Substitutions in a minibinder against a DUF2218 domain-containing protein

The target is a DUF2218 domain-containing protein from Actinomycetes.

Target sequence: MTVLTSRADVPTEAPARYAKQLLSHLGRRTTWTTDGDTSSAEIAGGTGRVAVGDGVLTLVAEASDAETLGRVQHVLGSHLERFGQRSELTVTWTGDVAPGPTPPARGEHRRPAEHG

Starting binder sequence: QLLSKKSREKIYNETILLTYFVLKKEGKPYSYETIRSAFYRRKNKGRSGFTKEELKVAQDIEDEIYMSPEKAKKLLKKAKQ

Computed backbone of the complex, before any changes:
């Protein structure tokens, strides 16, 4: 079985806090298994990993095909960038599929029908 | 961009459709076009017109489709019946 892999090292002053936010938010839809400073979960049929380092949060995406890899990268990267928006965190992926920057954050607050 | 344009467009359209059905079931029967317009504004102008709670529904649905594509297919099929 061929496994595609991709990695993003995200410098931050709060790697453990962002890891906790990722695990908490995504844990509503998947189960995290933690071994030391690395947590892993199934995402879209691939694997996402979050590793807490000294001044860095490392994201790893693993999958057997490029589309699944892209879904894992999107899930991990977009949520981290949203959580770290005030600190302007940017996730840059390297490895077998190294796409461009994560899409911009979204977030507006008004009722569709009452505003249209 | 991480996914192909075709895949992103499919997920975008599926998110709109499921959001429409979920909000309708929750007692907010906005028209499909109202929901689609809100997603368009969010994507292109940075604001959607959703309340905070409606935005959470839309984001939860997007997460579900990205994270569980087989489950999302079943939900879409069921919602269309």
């Amino acid at each position: 079985m061929t496994v595609l892999t991709s990695r993003a090292d995200v410098p931050t002053e709060a790697p453990a806090r962002y890891a906790k936010q990722l695990l908490s938010h995504l844990g509503r839809r998947t189960t995290w298994t933690t071994d030391g400073d690395t947590s892993s979960a199934e995402i879209a049929g691939g694997t996402g990993r979050v590793a807490v380092g000294d001044g860095v949060l490392t994201l790893v995406a693993e999958a057997s095909d490029a589309e699944t890899l892209g879904r894992v990268q999107h899930v991990l990267g977009s949520h981290l960038e949203r959580f770290g928006q005030r600190s302007e965190l940017t996730v840059t992926w390297t490895g077998d599929v190294a796409p461009g920057p994560t899409p911009p954050a979204r977030g507006e607050h008004r009722r569709p029908a009452e505003h249209g | 961009q991480l996914l192909s344009k075709k895949s992103r467009e499919k997920i975008y359209n599926e998110t709109i459709l499921l959001t429409y059905f979920v909000l309708k079931k929750e007692g907010k029967p906005y028209s499909y076009e109202t929901i689609r317009s809100a997603f368009y504004r969010r994507k292109n102008k940075g604001r959607s017109g959703f309340t905070k709670e409606e935005l959470k529904v839309a984001q939860d649905i997007e997460d579900e489709i990205y994270m569980s594509p087989e489950k999302a297919k079943k939900l879409l099929k069921k919602a269309k019946q």

Every structure and every effect on binding described here is computed rather than measured.

The first variant combines S7Q and I65V. Binder S7, in helix 1, hydrogen-bonds to target E67, and I65, in helix 3, has a backbone hydrogen bond with target R71. In the prediction, the pair makes the binder stickier toward the target. Q7 rests against E67 and V65 keeps the backbone bond. The binder shifts, bringing its L2 onto target W93 and breaking the salt bridge from its D60 to target R29. Either substitution could be responsible, and both enter the working design.

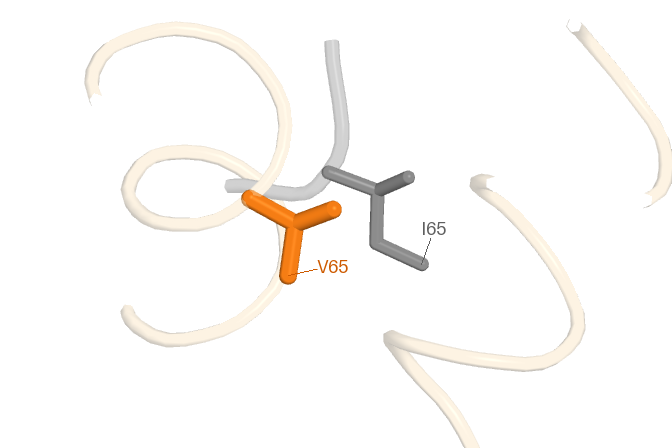
Binder substitution I65V, with the old side chain gray and the new one orange; target residues, blue in close-ups, are too distant to appear here. Dashes in these pictures mark polar contacts in a single prediction; the text counts only contacts that most of the models share.

Next come Q7L and V65I, where binder Q7 lies against target E67 and V65 has the backbone bond with target R71. Predicted affinity is severely compromised. L7 touches E67 and R71, and I65 retains the bond, but binder I11 leaves R71 and binder D60 loses its salt bridge with target R28. Leucine may suit these charged neighbors poorly, although the return to isoleucine could also matter. Neither is kept.

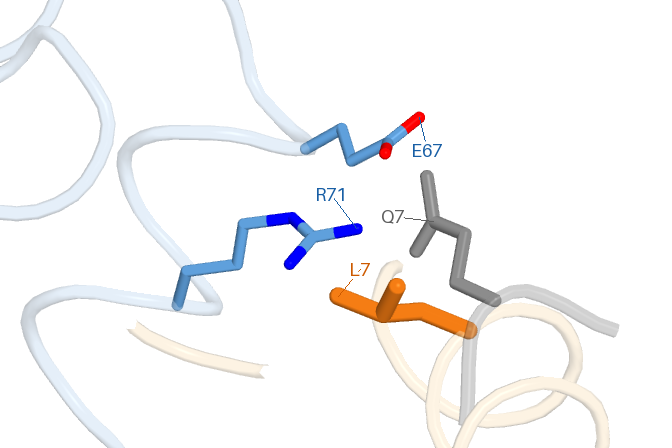
Binder Q7L beside target E67 and R71.

Q7K changes the same neighbor of target E67, while K45P replaces a helix 2 residue with no lasting target contact. This binder is expected to grip far less firmly than the working design. K7 forms a salt bridge with E67, yet binder L2 comes away from target Q73 and W93. Proline may also distort helix 2, so the lysine cannot be blamed alone. Both are dropped.

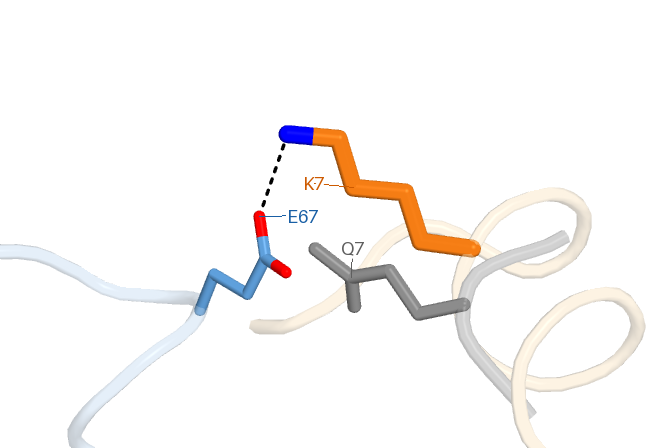
Binder Q7K with target E67.

I11W replaces a helix 1 residue that leans on target R71, and Q59T a helix 3 residue without a regular partner. The computed effect on affinity is detrimental. W11 spreads across target E67, G70 and R71, while T59 only grazes target H25 and H79. New contacts appear elsewhere, but binder L2 loses target Q73 and W93, and binder L3 loses G70, suggesting that the large ring displaces the N-terminal loop. The working design stands.

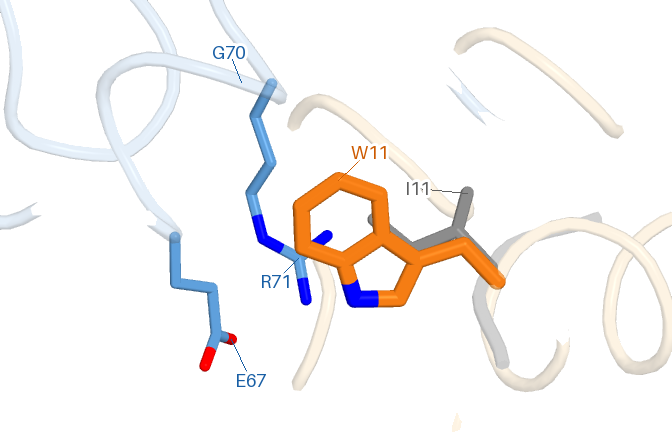
Binder I11W with target E67, G70 and R71, the old binder superposed on the new pose.

L55S and D63N both fall in helix 3. Binder L55 has no consistent target contact, whereas D63 hydrogen-bonds to target H25 and H79 and lies against target R29. Engagement with the target likely fades sharply, and the pair is discarded. The variant has no reliably predicted placement, so its contacts are unknown. A negative charge may be needed among these histidines and arginine, or losing the leucine may loosen the binder's fold.

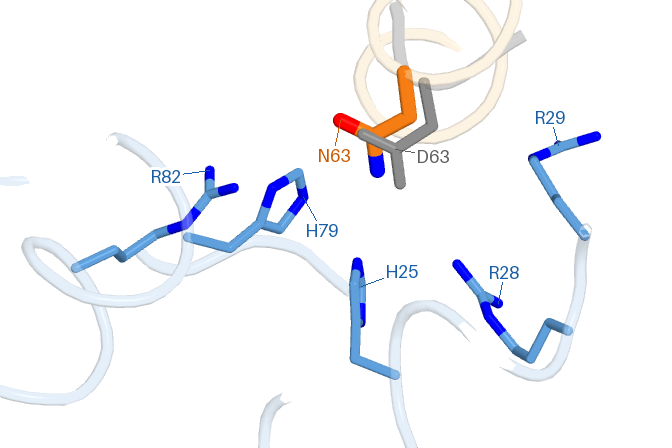
Binder D63N, overlaid on the earlier pose, near target H25, R28, R29, H79 and R82.

R42M, in helix 2, and G46V, in the following loop, alter binder residues that make no persistent contact with the target. Predicted binding is much weaker, and neither is retained. The new side chains find no steady partners either, though the binder moves and its L2 leaves target W93. The contacts do little to explain so large a loss; the loop may need glycine's flexibility.

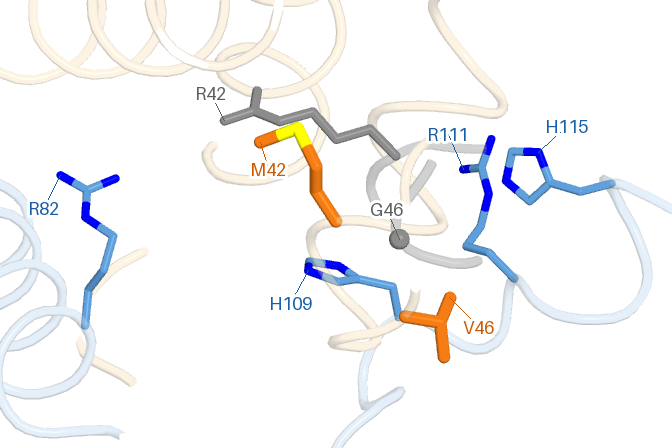
Binder R42M and G46V with target R82, H109, R111 and H115.

K43V changes a helix 2 residue with no stable target partner, and V65M the residue with a backbone bond to target R71. As modelled, they leave the binder far less sticky. M65 keeps that bond, and binder D60 and D63 gain salt bridges with target R29, but binder L2 and I11 lose target W93 and R71, respectively. The longer side chain at 65 might reseat the binder, or valine might weaken helix 2. Both are set aside.

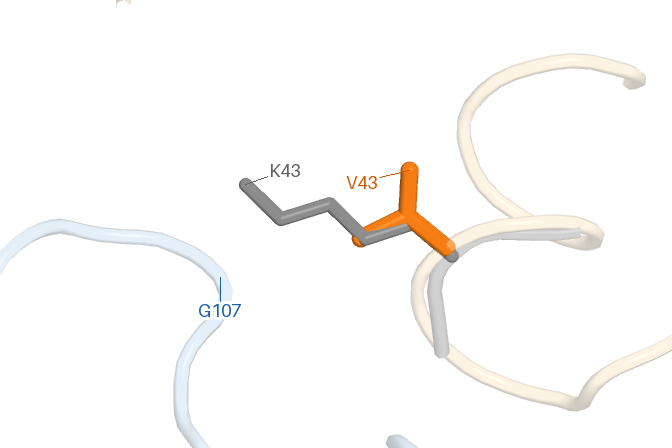
Binder K43V near target G107, the old binder superposed on the new pose.

Another variant pairs I11N with Y66K. Binder I11 touches target R71, while Y66, in helix 3, has a backbone bond with R71 and both presses against and hydrogen-bonds to target H74. Affinity is predicted to be badly compromised, so the working design is unchanged. No dependable arrangement of the complex emerges. Plausibly, the pair removes useful packing surface while putting a positive charge near R71.

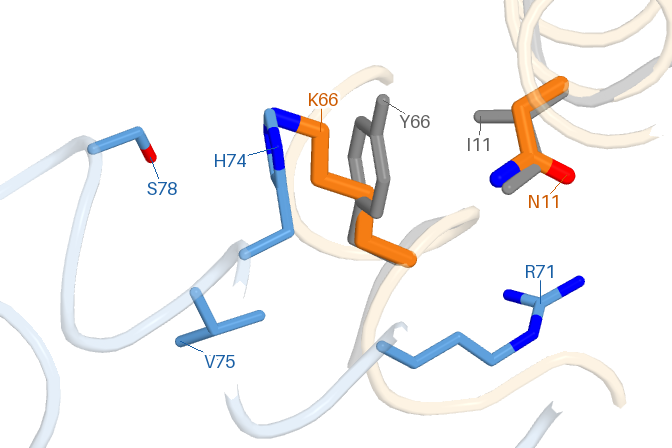
Binder Y66K and I11N, overlaid on the earlier pose, with target R71, H74, V75 and S78.

K45T comes with P69W. Binder K45 has no regular target contact, but P69, in helix 4, nestles against target A44 and R71. The result is a binder predicted to grip much less firmly, and it is not adopted. Its position on the target is uncertain. Tryptophan may be too bulky for the space that proline fills.

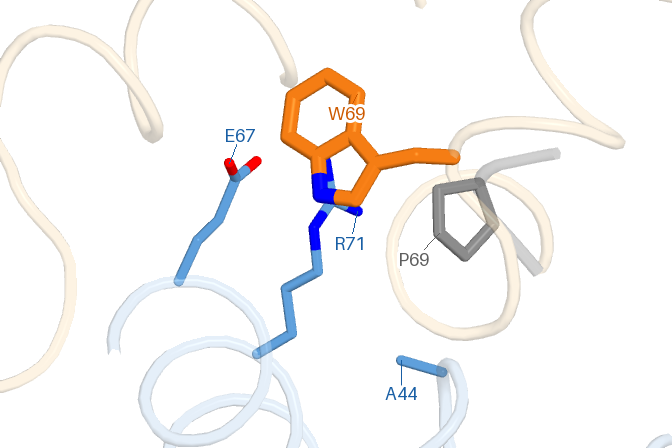
Binder P69W, overlaid on the earlier pose, with target A44, E67 and R71.

P69W is then paired with L3N, which replaces a leucine of the binder's N-terminal loop lying on target E67 and G70. The expected effect on affinity is strongly detrimental, and neither is kept. Again the binder cannot be placed reliably. The shared tryptophan is a natural suspect, though it is never tested alone, and asparagine may also forfeit the leucine's packing.

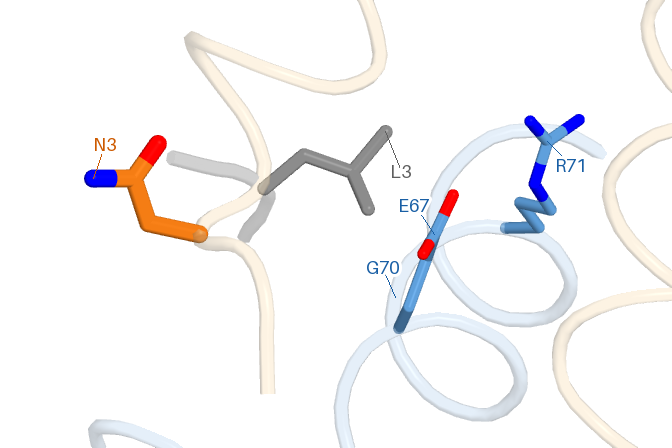
Binder L3N, overlaid on the earlier pose, with target E67, G70 and R71.

K45W alters the unengaged helix 2 lysine, and E64S a helix 3 glutamate that forms a salt bridge with target R29. This variant's engagement likely falls off steeply. W45 finds no lasting partner and S64 merely brushes R29. Binder D60 picks up a salt bridge with R29, which apparently does not compensate, although the tryptophan may carry its own cost. The working design stays as it is.

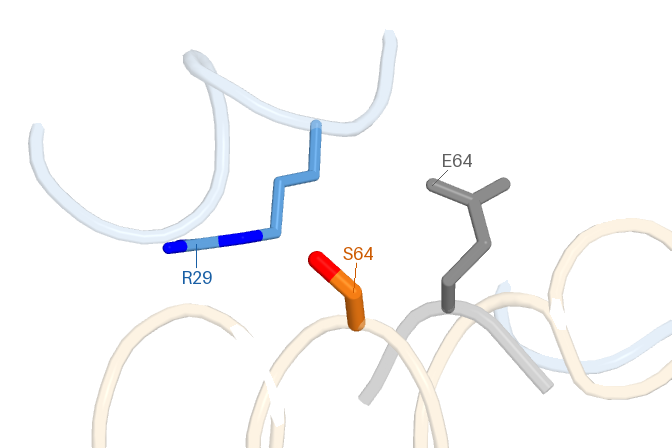
Binder E64S beside target R29.

I11E and E64D change the binder's packing partner for target R71 and its salt-bridge partner for target R29. Binding is computed to be far weaker, and both are dropped. E11 adds a salt bridge to its contact with R71, and D64 still pairs with R29. However, binder L2 loses target Q73 and W93, and binder L3 loses target G70. The added charge pairing seems not to offset the lost packing.

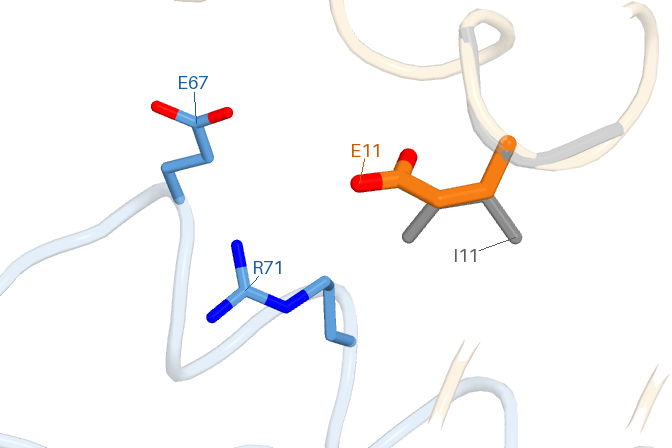
Binder I11E with target E67 and R71, the old binder superposed on the new pose.

K45T, at a position without steady contacts, now accompanies Y66D, which replaces the binder tyrosine touching target R71 and H74. The prediction is a much less sticky binder, which is not carried forward. No trustworthy placement is found. Since variants with either charge at 66 fare poorly, the aromatic ring probably matters, though each has a second substitution.

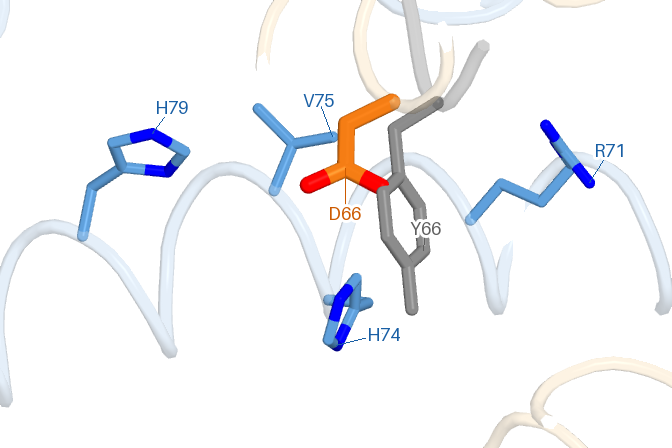
Binder Y66D with target R71, H74, V75 and H79.

Q1R and L3Y sit in the binder's N-terminal loop, where Q1 now has no steady partner and L3 lies on target E67 and G70. Modelled affinity is heavily compromised, and the pair is rejected. The complex is too uncertain for contacts to be read. Tyrosine may fit poorly against the target helix at G70, but a cost from the arginine cannot be excluded.

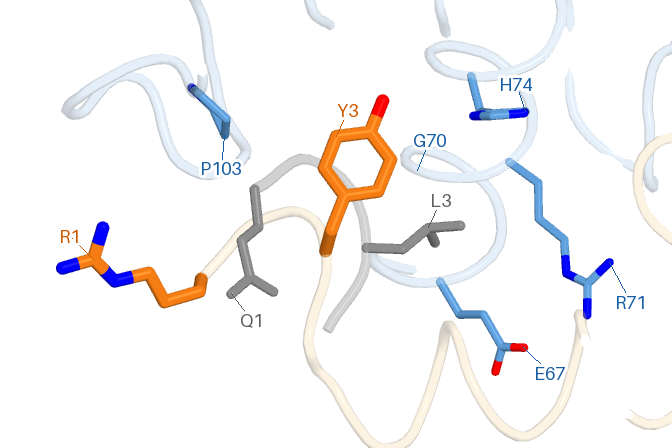
Binder L3Y and Q1R, overlaid on the earlier pose, with target E67, G70, R71, H74 and P103.

L3Y is next joined by Q7M, changing two binder residues that touch target E67. The variant is predicted to hold the target far less firmly than the working design. Y3 moves to target A66, M7 settles on target G70 and R71, and binder L2 loses target Q73 and W93. Neither new residue touches E67, which suggests that the larger side chains push this end of the binder out of register. Neither is kept.

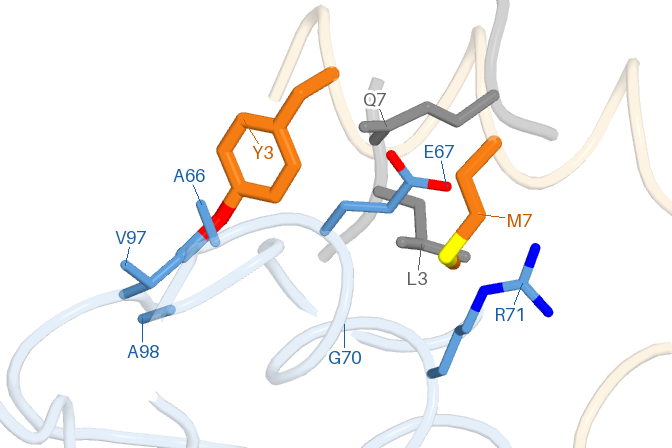
Binder L3Y and Q7M with target A66, E67, G70 and R71, the old binder superposed on the new pose.

L2A shortens the binder loop residue resting on target Q73 and W93, and K10R changes a helix 1 residue with no consistent contact. The predicted effect on affinity is beneficial. In a shifted pose, A2 touches target L69 and has a backbone hydrogen bond with Q73. R10 forms a salt bridge with target E67, despite lying near the like charge of target R71. Alanine may let the loop sit closer, and arginine may add an anchor, but their contributions cannot be separated. Both join the working design.

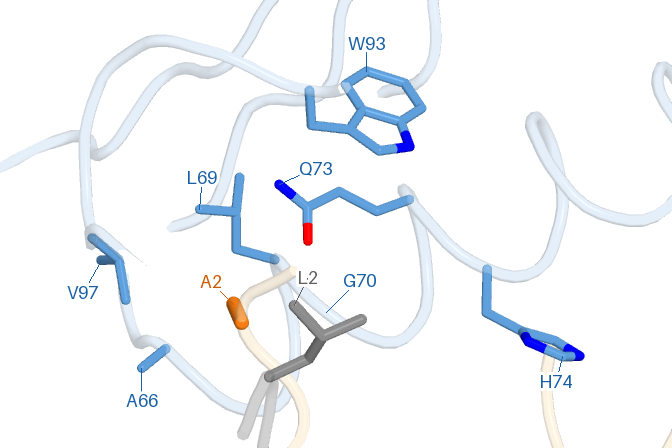
Binder L2A among target residues including L69, G70, Q73 and W93.

V65F replaces the binder valine that has a backbone bond with target R71, while K71S changes a binder helix 4 lysine with no regular partner. Engagement is expected to fade greatly. F65 holds no steady contact, binder R10 loses its salt bridge with target E67, and binder I11 leaves target R71. The ring may be too large to preserve the pose, consistent with the isoleucine and methionine variants, although K71S could contribute. Both are discarded.

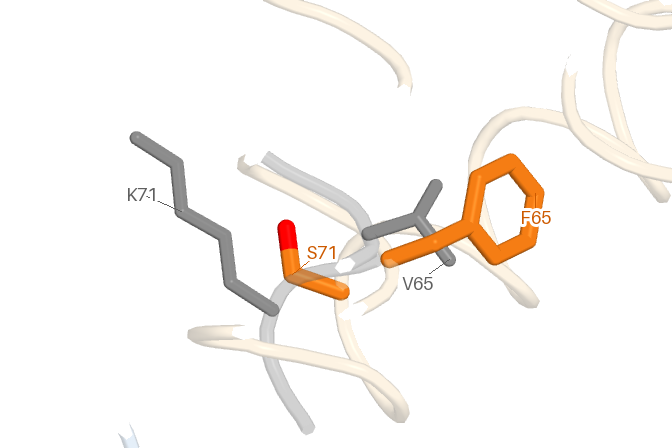
Binder V65F and K71S, with no target residue near enough to be drawn.

The best design overall carries L2A, S7Q, K10R and I65V, and its predicted binding is far better than that of the starting binder.

Final binder sequence: QALSKKQRERIYNETILLTYFVLKKEGKPYSYETIRSAFYRRKNKGRSGFTKEELKVAQDIEDEVYMSPEKAKKLLKKAKQ

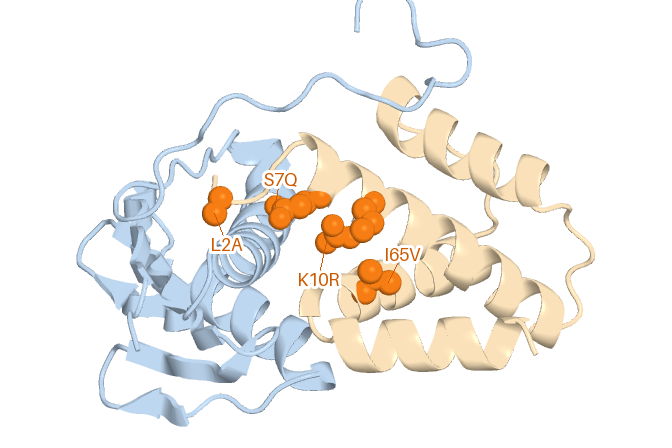
The whole final complex, with the target pale blue, the binder pale orange and the side chains that differ from the start as orange spheres.

The predictions favor a binder that meets the target's basic patch with acidic side chains from helix 3: D60 at target R28, E64 at target R29, and D63 at target H25 and H79. Beside these, they favor a compact valine at binder position 65, a tyrosine at 66 against target R71 and H74, and a proline at 69 against target A44 and R71. Binder M67 lies among target L26, R29, T30, I43 and V75 and shares a backbone hydrogen bond with A44. It looks like a hydrophobic anchor, although no variant tests it.

Along the target helix from E67 to Q73, the favored binder has a small residue at 2, leucine at 3, a neutral polar glutamine at 7, arginine at 10 to pair with E67, and isoleucine at 11 against R71. Because substitutions always come in pairs, these individual preferences are inferences.

The predictions argue against bulkier side chains at binder positions 3, 11, 65 and 69, charged residues at 66, and removal of the acids at 63 and 64. Positions 42, 43, 45 and 46 also deserve caution, since every variant changing them is predicted to bind far more weakly despite their lack of steady target contact. A new salt bridge is not enough by itself: several variants gain one and still lose predicted affinity as the binder shifts and other contacts give way.